# Nanobody designs against a bacterial HicB-like antitoxin

The target is a bacterial HicB-like antitoxin domain-containing protein.

Target sequence: MKFKAVIRKGEDFGYVAEVPSLPGCVSQGDSIRKAIANIKEAIGLYIEDMKPEEIKKAADSKTELYEIAV

Starting nanobody, numbered sequentially along the chain: QVQLVESGGGLVQAGGSLTLSCVASGRTSSIDAMGWFRQAPGKEREFVAAIILGAGYTNYADSVKGRFTISRDDAKNTVYLQMNSLKPEETAVYYCAAAERVRILNRPRYYDYWGQGTQVTVSS

Here is the predicted structure of the unmutated complex.
């Protein structure tokens, strides 16, 4: 099963990954590859406390990114 | 190894503002994130806000978004919580916490160090 992650560059340095369907599930690393490895660990910890149907819903998230002109 | 000292708590009227401070000392270079939690009598410790120190990423509980702001002063090893438009139900002991590794910012068990807390009382 797969989760959607958003990865962005940190303010001063590094990268931050977050999982929108798992509030508070966040990682950082000094490379994108390390941030991805760390978010995999964080997801694993997060879902330990979730029911199977909740996990499936979070993995099947309908989250999408839109560009909004202003 | 790391000590956290909160300050700035007190009595304030509903709608008022307070700024909390948390000073970190000791082996502070090992800390990746700091956050604020609060606990009212008879309730579980609740997430308020957190910041990833290097990245500047901030996260807030839904109940405080738009009213509370977490910030940092790296030169002083200090994190601040600006609390505006305070409500009586926000009366609690506020705890500063620090984590060596960023994982799950809104859960207390992923924080390694804790302050002793500062009382905030919001009167109606």
């Amino acid at each position: 099963m797969k989760f959607k992650a958003v990865i962005r560059k940190g303010e001063d340095f590094g990268y931050v990954a977050e999982v929108p369907s798992l509030p508070g599930c966040v990682s950082q690393g000094d490379s994108i590859r390390k941030a991805i490895a760390n978010i995999k660990e964080a997801i694993g910890l997060y879902i330990e406390d979730m029911k199977p149907e909740e996990i499936k819903k979070a993995a099947d998230s309908k989250t999408e990114l839109y560009e909004i002109a202003v | 190894q790391v000590q956290l000292v909160e300050s700035g708590g007190g009595l304030v009227q509903a709608g008022g503002s307070l700024t909390l401070s948390c000073v970190a000392s000791g082996r502070t270079s090992s800390i990746d994130a700091m956050g604020w939690f609060r606990q009212a009598p008879g309730k579980e410790r609740e997430f308020v806000a957190a910041i990833i120190l290097g990245a500047g990423y901030t996260n807030y509980a839904d109940s405080v978004k738009g009213r509370f702001t977490i910030s940092r002063d790296d030169a002083k090893n200090t994190v601040y919580l600006q609390m505006n438009s305070l409500k009586p139900e926000e009366t609690a002991v506020y705890y500063c916490a620090a984590a060596e590794r960023v994982r799950i910012l809104n859960r207390p068990r992923y924080y390694d160090y804790w302050g002793q807390g500062t009382q905030v009382t919001v009167s109606s």

All structures and changes in binding described here are predictions, not measurements.

## 1. Glutamine in place of Arg103

With glutamine in place of Arg103 in the nanobody's CDR3, computed binding is about the same. Both residues form a backbone-to-backbone hydrogen bond with Val26, on a strand of the target. That bond needs no particular side chain, which probably explains the tolerance. The starting nanobody remains the incumbent, the design that each new one is built on and compared with.

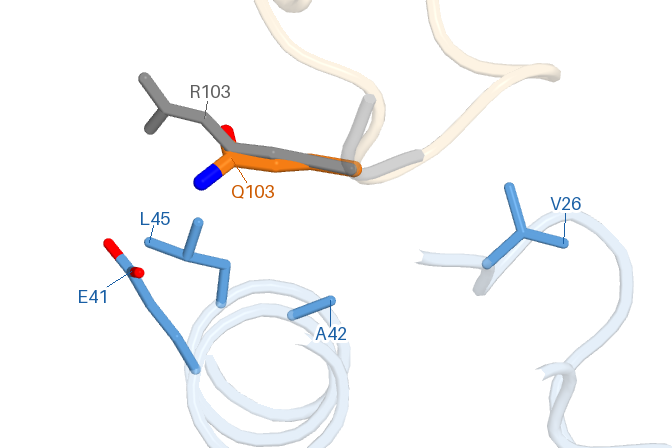
Glutamine (orange) in place of Arg103 (gray), with the target's Val26, Glu41, Ala42 and Leu45 in blue. In every panel, a dashed line is a polar contact in that particular model; some don't hold up in repeat predictions, and the text doesn't count them.

## 2. Asparagine in place of Gly54, tyrosine in place of Leu105

This design has asparagine in place of Gly54 in CDR2 and tyrosine in place of Leu105 in CDR3, and it ranks better. Gly54 only grazes the target's loop at Asp12 and Phe13, whereas asparagine rests against Phe13. Tyr105 keeps leucine's backbone hydrogen bond to the target's Gly24 and its contact with Val26, and also lies against Gly24, where the lack of a side chain leaves room for a ring.

Fuller coverage of these loops may explain the gain, though neither replacement can be credited alone. Both carry forward in the new incumbent.

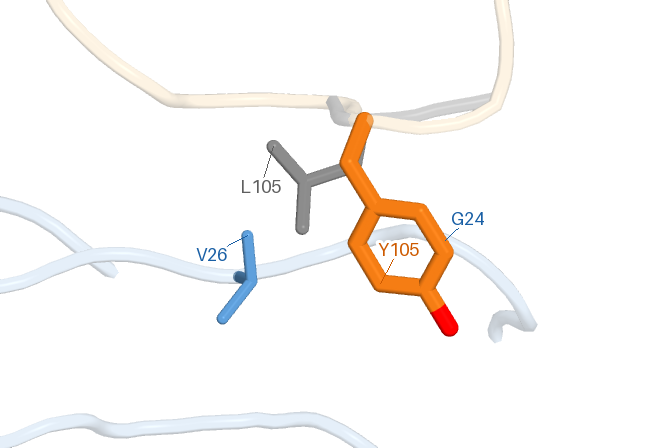
Tyrosine in place of Leu105, with the target's Gly24 and Val26.

## 3. Valine in place of Ile52

Valine in place of Ile52 in CDR2 is predicted to be tolerated. Isoleucine touches the target's strand residues Val16 and Val26, while the shorter valine meets Gln28 instead. The nanobody's Tyr57 picks up contact with Val26, which may offset the loss. The incumbent keeps Ile52.

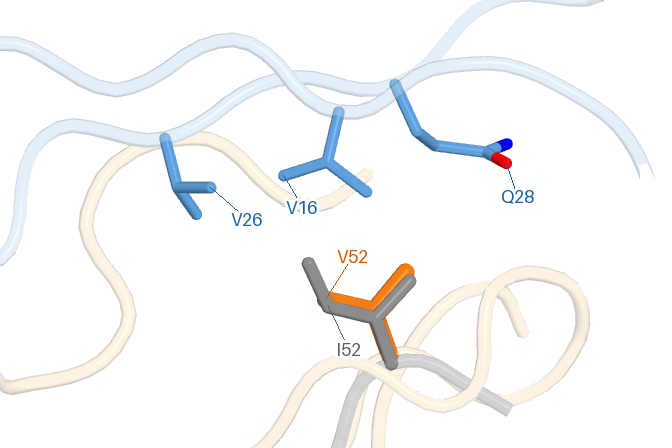
Valine in place of Ile52, with the target's Val16, Val26 and Gln28.

## 4. Phenylalanine in place of Tyr110

Phenylalanine in place of Tyr110 in CDR3 leaves computed binding essentially unchanged. Either ring sits against Leu45 on the target's helix, so the hydrophobic ring appears to matter more than the hydroxyl. The nanobody's Arg103 gains contact with the target's Ala42, to no evident benefit. Tyr110 stays.

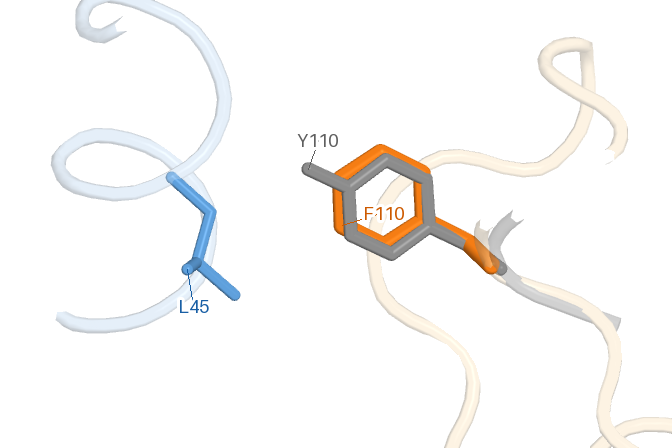
Phenylalanine in place of Tyr110, with the target's Leu45.

## 5. Phenylalanine in place of Asn106

Phenylalanine in place of Asn106 in CDR3 is expected to hurt. Asparagine hydrogen-bonds to the backbone of the target's Pro23. The ring gives up that bond and settles against the target's Gly24 and Tyr46, while the nanobody's Arg107 loses its own contact with Tyr46.

The added bulk seems to compete with a neighbor and to make a poor trade for the polar contact, even though the nanobody's Asn54 gains a backbone bond to the target's Asp12. The incumbent is unchanged.

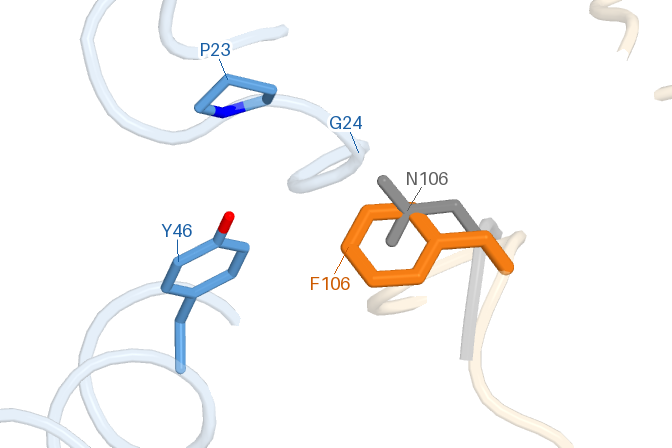
Phenylalanine in place of Asn106, with the target's Pro23, Gly24 and Tyr46.

## 6. Glutamine in place of Ala55

With glutamine in place of Ala55 in CDR2, computed binding goes up. Alanine offers only a backbone hydrogen bond to the target's Glu11. Glutamine preserves it, extends along the target's Gly10, Val16 and Gln28, and hydrogen-bonds to Gln28.

A slender side chain with a polar tip seems to suit this partly hydrophobic, partly polar surface, adding contact without disturbing the backbone pairing. This design becomes the incumbent, carrying Asn54, Gln55 and Tyr105.

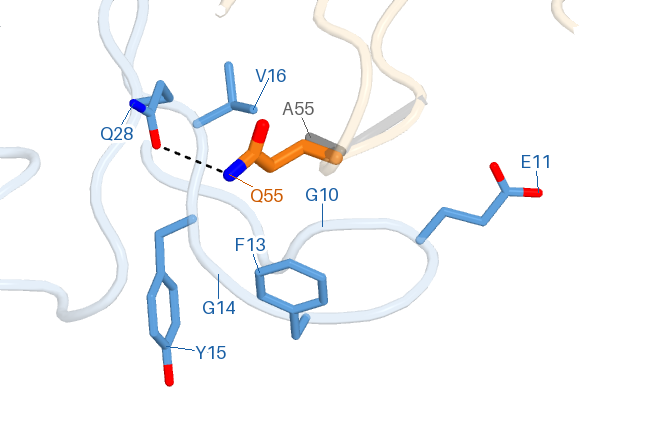
Glutamine in place of Ala55, with target residues including Gly10, Glu11, Val16 and Gln28.

## 7. Alanine in place of Gly56

Alanine in place of Gly56 in CDR2 ranks about level with the incumbent. The new methyl group turns a glancing contact with the target's Glu11 into a closer one. Next door, Gln55 loses its backbone bond to Glu11 and its contact with Gly10, but gains a hydrogen bond to the backbone of the target's Phe13. The gains and losses appear to cancel, and Gly56 is retained.

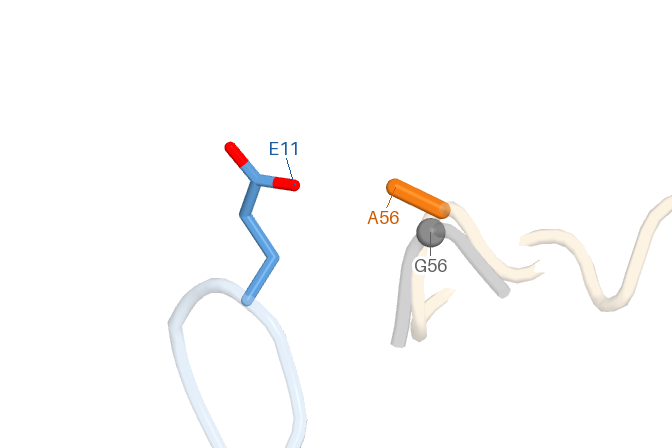
Alanine in place of Gly56, with the target's Glu11.

## 8. Leucine in place of Tyr57

The design with leucine in place of Tyr57 in CDR2 is expected to be a weaker binder. Tyrosine spans the target's strand residues Arg8, Val16 and Glu18 and hydrogen-bonds to Glu18. Leucine, shorter and without a polar group, hardly reaches Val16 and Glu18.

The nanobody's Ile52 also comes away from the target's Val16 and Val26, suggesting that the ring supports the fit of its neighbors. The incumbent keeps Tyr57.

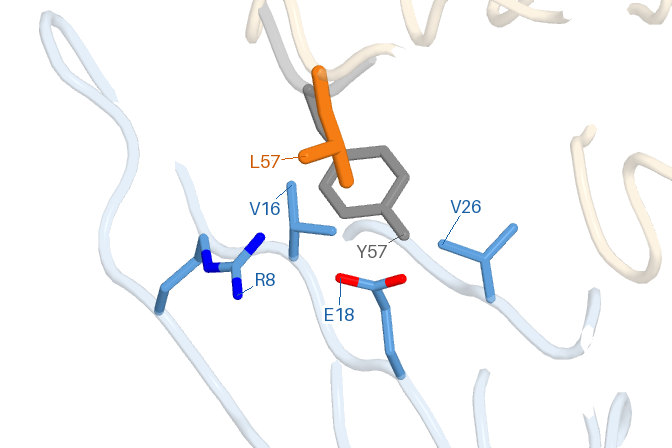
Leucine in place of Tyr57, with the target's Arg8, Val16, Glu18 and Val26.

## 9. Aspartate in place of Tyr57

Aspartate in place of Tyr57 is predicted to be severely damaging. It forms a salt bridge with the target's Arg8, but gives up the ring's coverage of Val16 and Glu18 and the hydrogen bond to Glu18. Ile52 of the nanobody again loses Val16.

An exposed salt bridge is probably little compensation for that lost surface, and a negative charge near Glu18 may add a further penalty. The replacement is dropped.

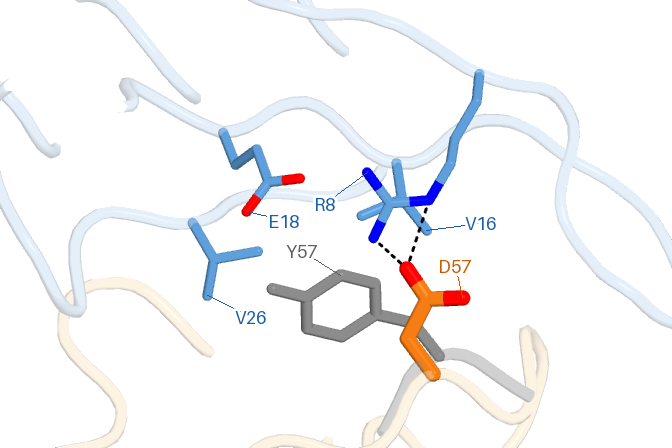
Aspartate in place of Tyr57, with the target's Arg8, Val16, Glu18 and Val26.

## 10. Glutamine in place of Arg103

Glutamine in place of Arg103, now made on the current incumbent, is again expected to make little difference. In this background, arginine forms a salt bridge with the target's Glu41 and lies along Ala42 and Leu45, besides its backbone bond to Val26.

Glutamine keeps everything except the salt bridge. The charge therefore looks dispensable, perhaps because the nanobody's Arg101 also pairs with Glu41. Arg103 stays.

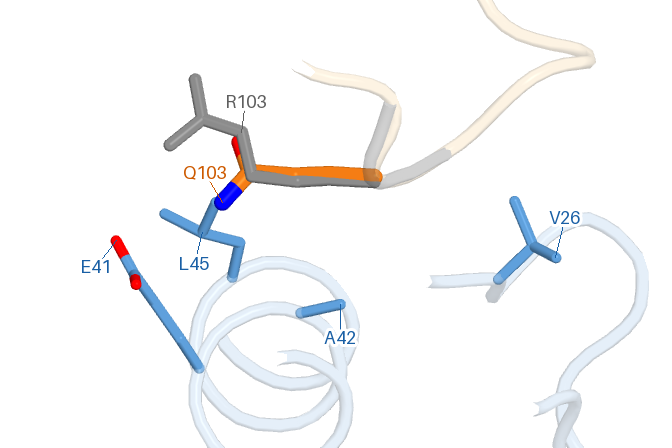
Glutamine in place of Arg103, with the target's Val26, Glu41, Ala42 and Leu45.

## 11. Tryptophan in place of Gln55, asparagine in place of Arg101

With tryptophan in place of Gln55 in CDR2 and asparagine in place of Arg101 in CDR3, computed binding goes down sharply. Tryptophan loses glutamine's hydrogen bonds to the target's Glu11 and Gln28 and lies over Arg8, Val16 and Glu18, the patch that the nanobody's Tyr57 uses. Ile52 is drawn away from the target's Val16, Val26 and Gln28.

Asn101, meanwhile, has no lasting contact with the target, so Arg101's salt bridge to Glu41 disappears. Crowding in CDR2, the lost charge pair or both could be responsible. Neither replacement is kept.

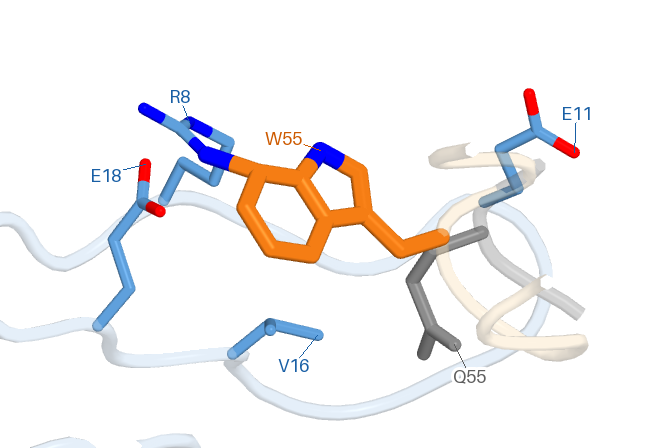
Tryptophan in place of Gln55, with the old binder laid onto the new pose and the target's Arg8, Glu11, Val16 and Glu18 drawn.

## 12. Phenylalanine in place of Tyr105

Phenylalanine in place of Tyr105 ranks worse. Both rings lie against the target's Gly24 and Val26, and the backbone bond to Gly24 survives, so the contacts at this position do not explain the drop. Elsewhere, the nanobody's Ile52 loses the target's Gln28 and Arg103 loses Ala42, which may reflect a small shift in seating without the hydroxyl. Tyr105 remains in the incumbent.

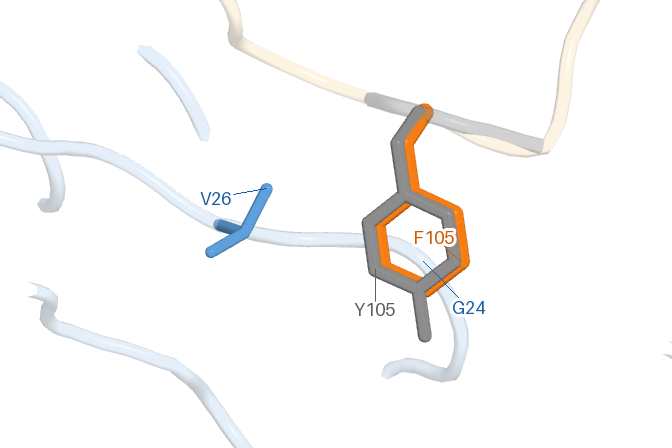
Phenylalanine in place of Tyr105, with the target's Gly24 and Val26.

## 13. Methionine in place of Tyr57

Computed binding goes down with methionine in place of Tyr57. The flexible chain does reach the target's Val16 and Glu18, but it misses Arg8 and makes no hydrogen bond to Glu18. In the nanobody, Ile52 loses its hold on Val16 and Val26, and Asn54 leaves the target's Phe13.

Taken with leucine and aspartate, this suggests that the site needs tyrosine's broad ring, its hydroxyl or both. The incumbent stands.

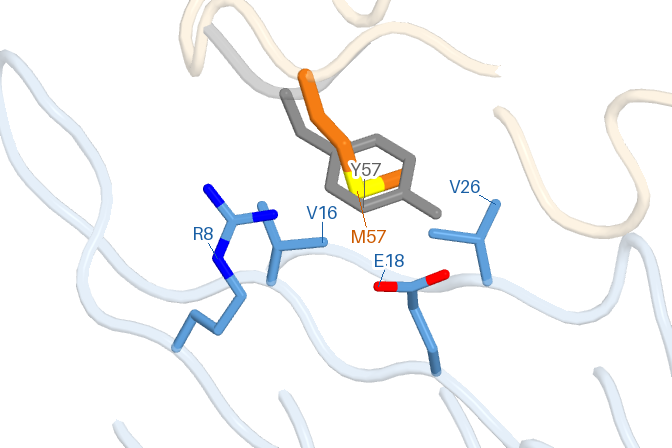
Methionine in place of Tyr57, with the target's Arg8, Val16, Glu18 and Val26.

## 14. Serine in place of Arg107, isoleucine in place of Tyr110

This design puts serine in place of Arg107 and isoleucine in place of Tyr110, both in CDR3, and it is expected to be a much weaker binder. Arginine lies along the target's Tyr46 and forms a salt bridge with Asp49, whereas serine makes no consistent contact. Isoleucine only skims the target's Leu45, which both tyrosine and phenylalanine cover.

Each replacement appears to loosen the grip on the helix, and their effects cannot be separated. Neither carries forward.

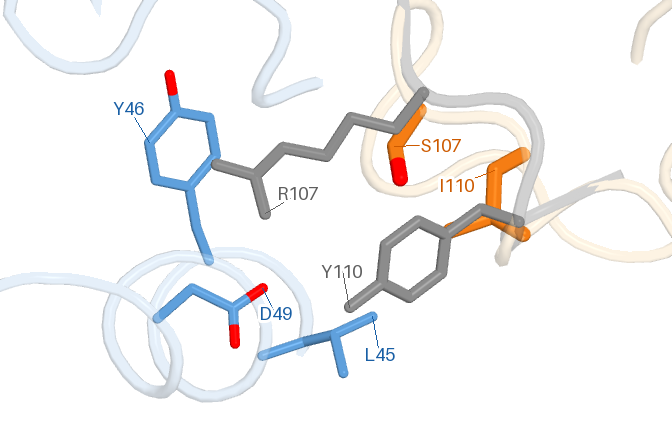
Serine in place of Arg107 and isoleucine in place of Tyr110, with the target's Leu45, Tyr46 and Asp49.

## 15. Valine in place of Ile104, glycine in place of Asn106

Valine in place of Ile104 together with glycine in place of Asn106, both in CDR3, ranks far worse. In the incumbent, Ile104 nestles against the target's Leu45 and Tyr46, and Asn106 bonds to the backbone of Pro23.

The new design cannot be placed reliably on the target, so its contacts are unknown. A smaller hydrophobic anchor and a more flexible loop are both plausible causes. The incumbent keeps both original residues.

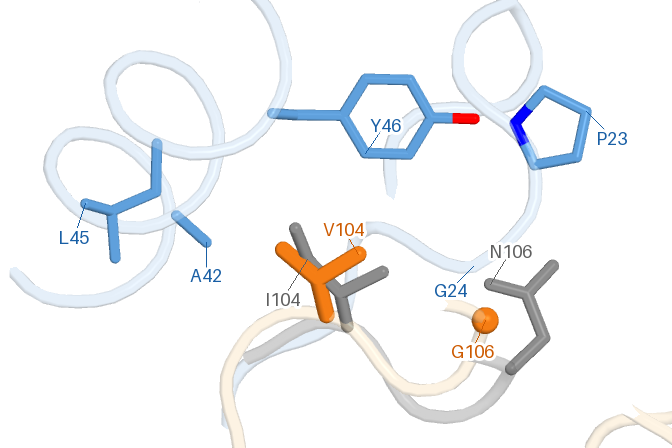
Valine in place of Ile104 and glycine in place of Asn106, with the target's Pro23, Gly24, Ala42, Leu45 and Tyr46.

## 16. Leucine in place of Arg103, phenylalanine in place of Arg107

Leucine in place of Arg103 and phenylalanine in place of Arg107 are together expected to hurt badly. Leu103 retains the backbone bond to the target's Val26 and contact with Ala42, but loses Leu45 and the Glu41 salt bridge. Phe107 still meets the target's Tyr46 but cannot pair with Asp49.

Because glutamine is tolerated at 103, the lost Asp49 salt bridge is a reasonable suspect, although leucine is untested alone and may contribute. Neither replacement is adopted.

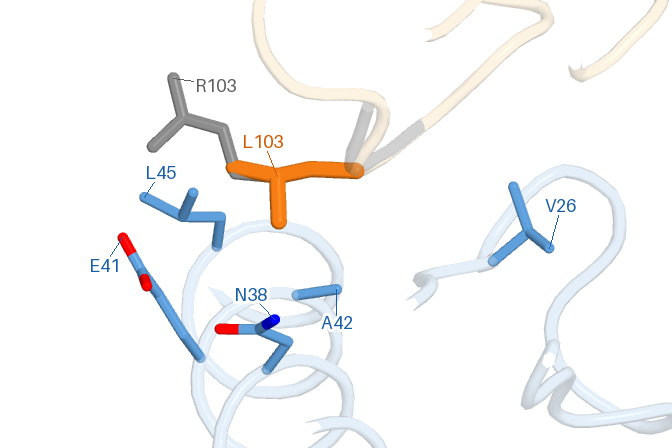
Leucine in place of Arg103, with the target's Val26, Asn38, Glu41, Ala42 and Leu45.

## The final design and what the target favors

The best overall is design 6, with asparagine in place of Gly54, glutamine in place of Ala55 and tyrosine in place of Leu105. It ranks better than the starting nanobody, and its interface is predicted with moderate confidence.

Final sequence: QVQLVESGGGLVQAGGSLTLSCVASGRTSSIDAMGWFRQAPGKEREFVAAIILNQGYTNYADSVKGRFTISRDDAKNTVYLQMNSLKPEETAVYYCAAAERVRIYNRPRYYDYWGQGTQVTVSS

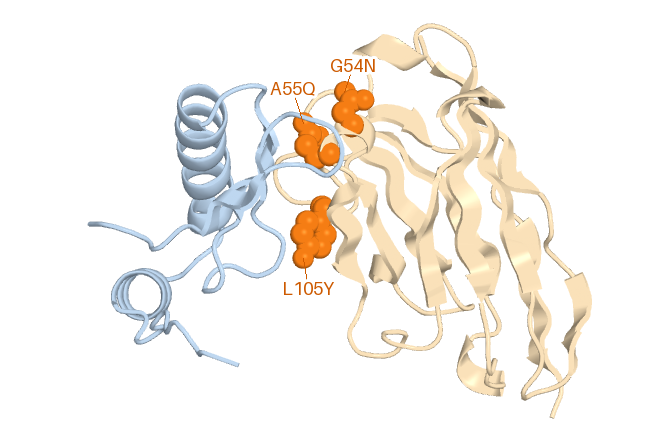
The whole final complex, with the target in pale blue, the nanobody in pale orange and the side chains that differ from the start as orange spheres.

On the target's strands and adjoining loop, the predictions favor CDR2 side chains that combine surface coverage with hydrogen bonding. Tyrosine at 57 spans Arg8, Val16 and Glu18, and glutamine at 55 reaches Gln28 while keeping the backbone bond to Glu11. Position 52 accepts isoleucine or valine, and 56 accepts glycine or alanine. Asparagine at 54 meets the target's Phe13, though its separate value is unknown.

In CDR3, the predictions favor backbone pairing from 103 and 105 to the target's Val26 and Gly24, with arginine or glutamine at 103 and tyrosine at 105. A small polar asparagine at 106 suits the backbone of Pro23. The target's helix appears to want hydrophobic cover for Leu45 and Tyr46, from Ile104 and an aromatic ring at 110. It also appears to want positive partners for Glu41 and Asp49, supplied chiefly by Arg101, Arg107 and Arg109. The evidence for 101, 104 and 107 comes only from paired replacements, and 109 is untested.

The predictions argue against aliphatic or acidic residues at 57 and against phenylalanine at 105 or 106. More tentatively, they also disfavor a bulky ring at 55 and combinations that shorten or neutralize the CDR3 side chains holding the helix.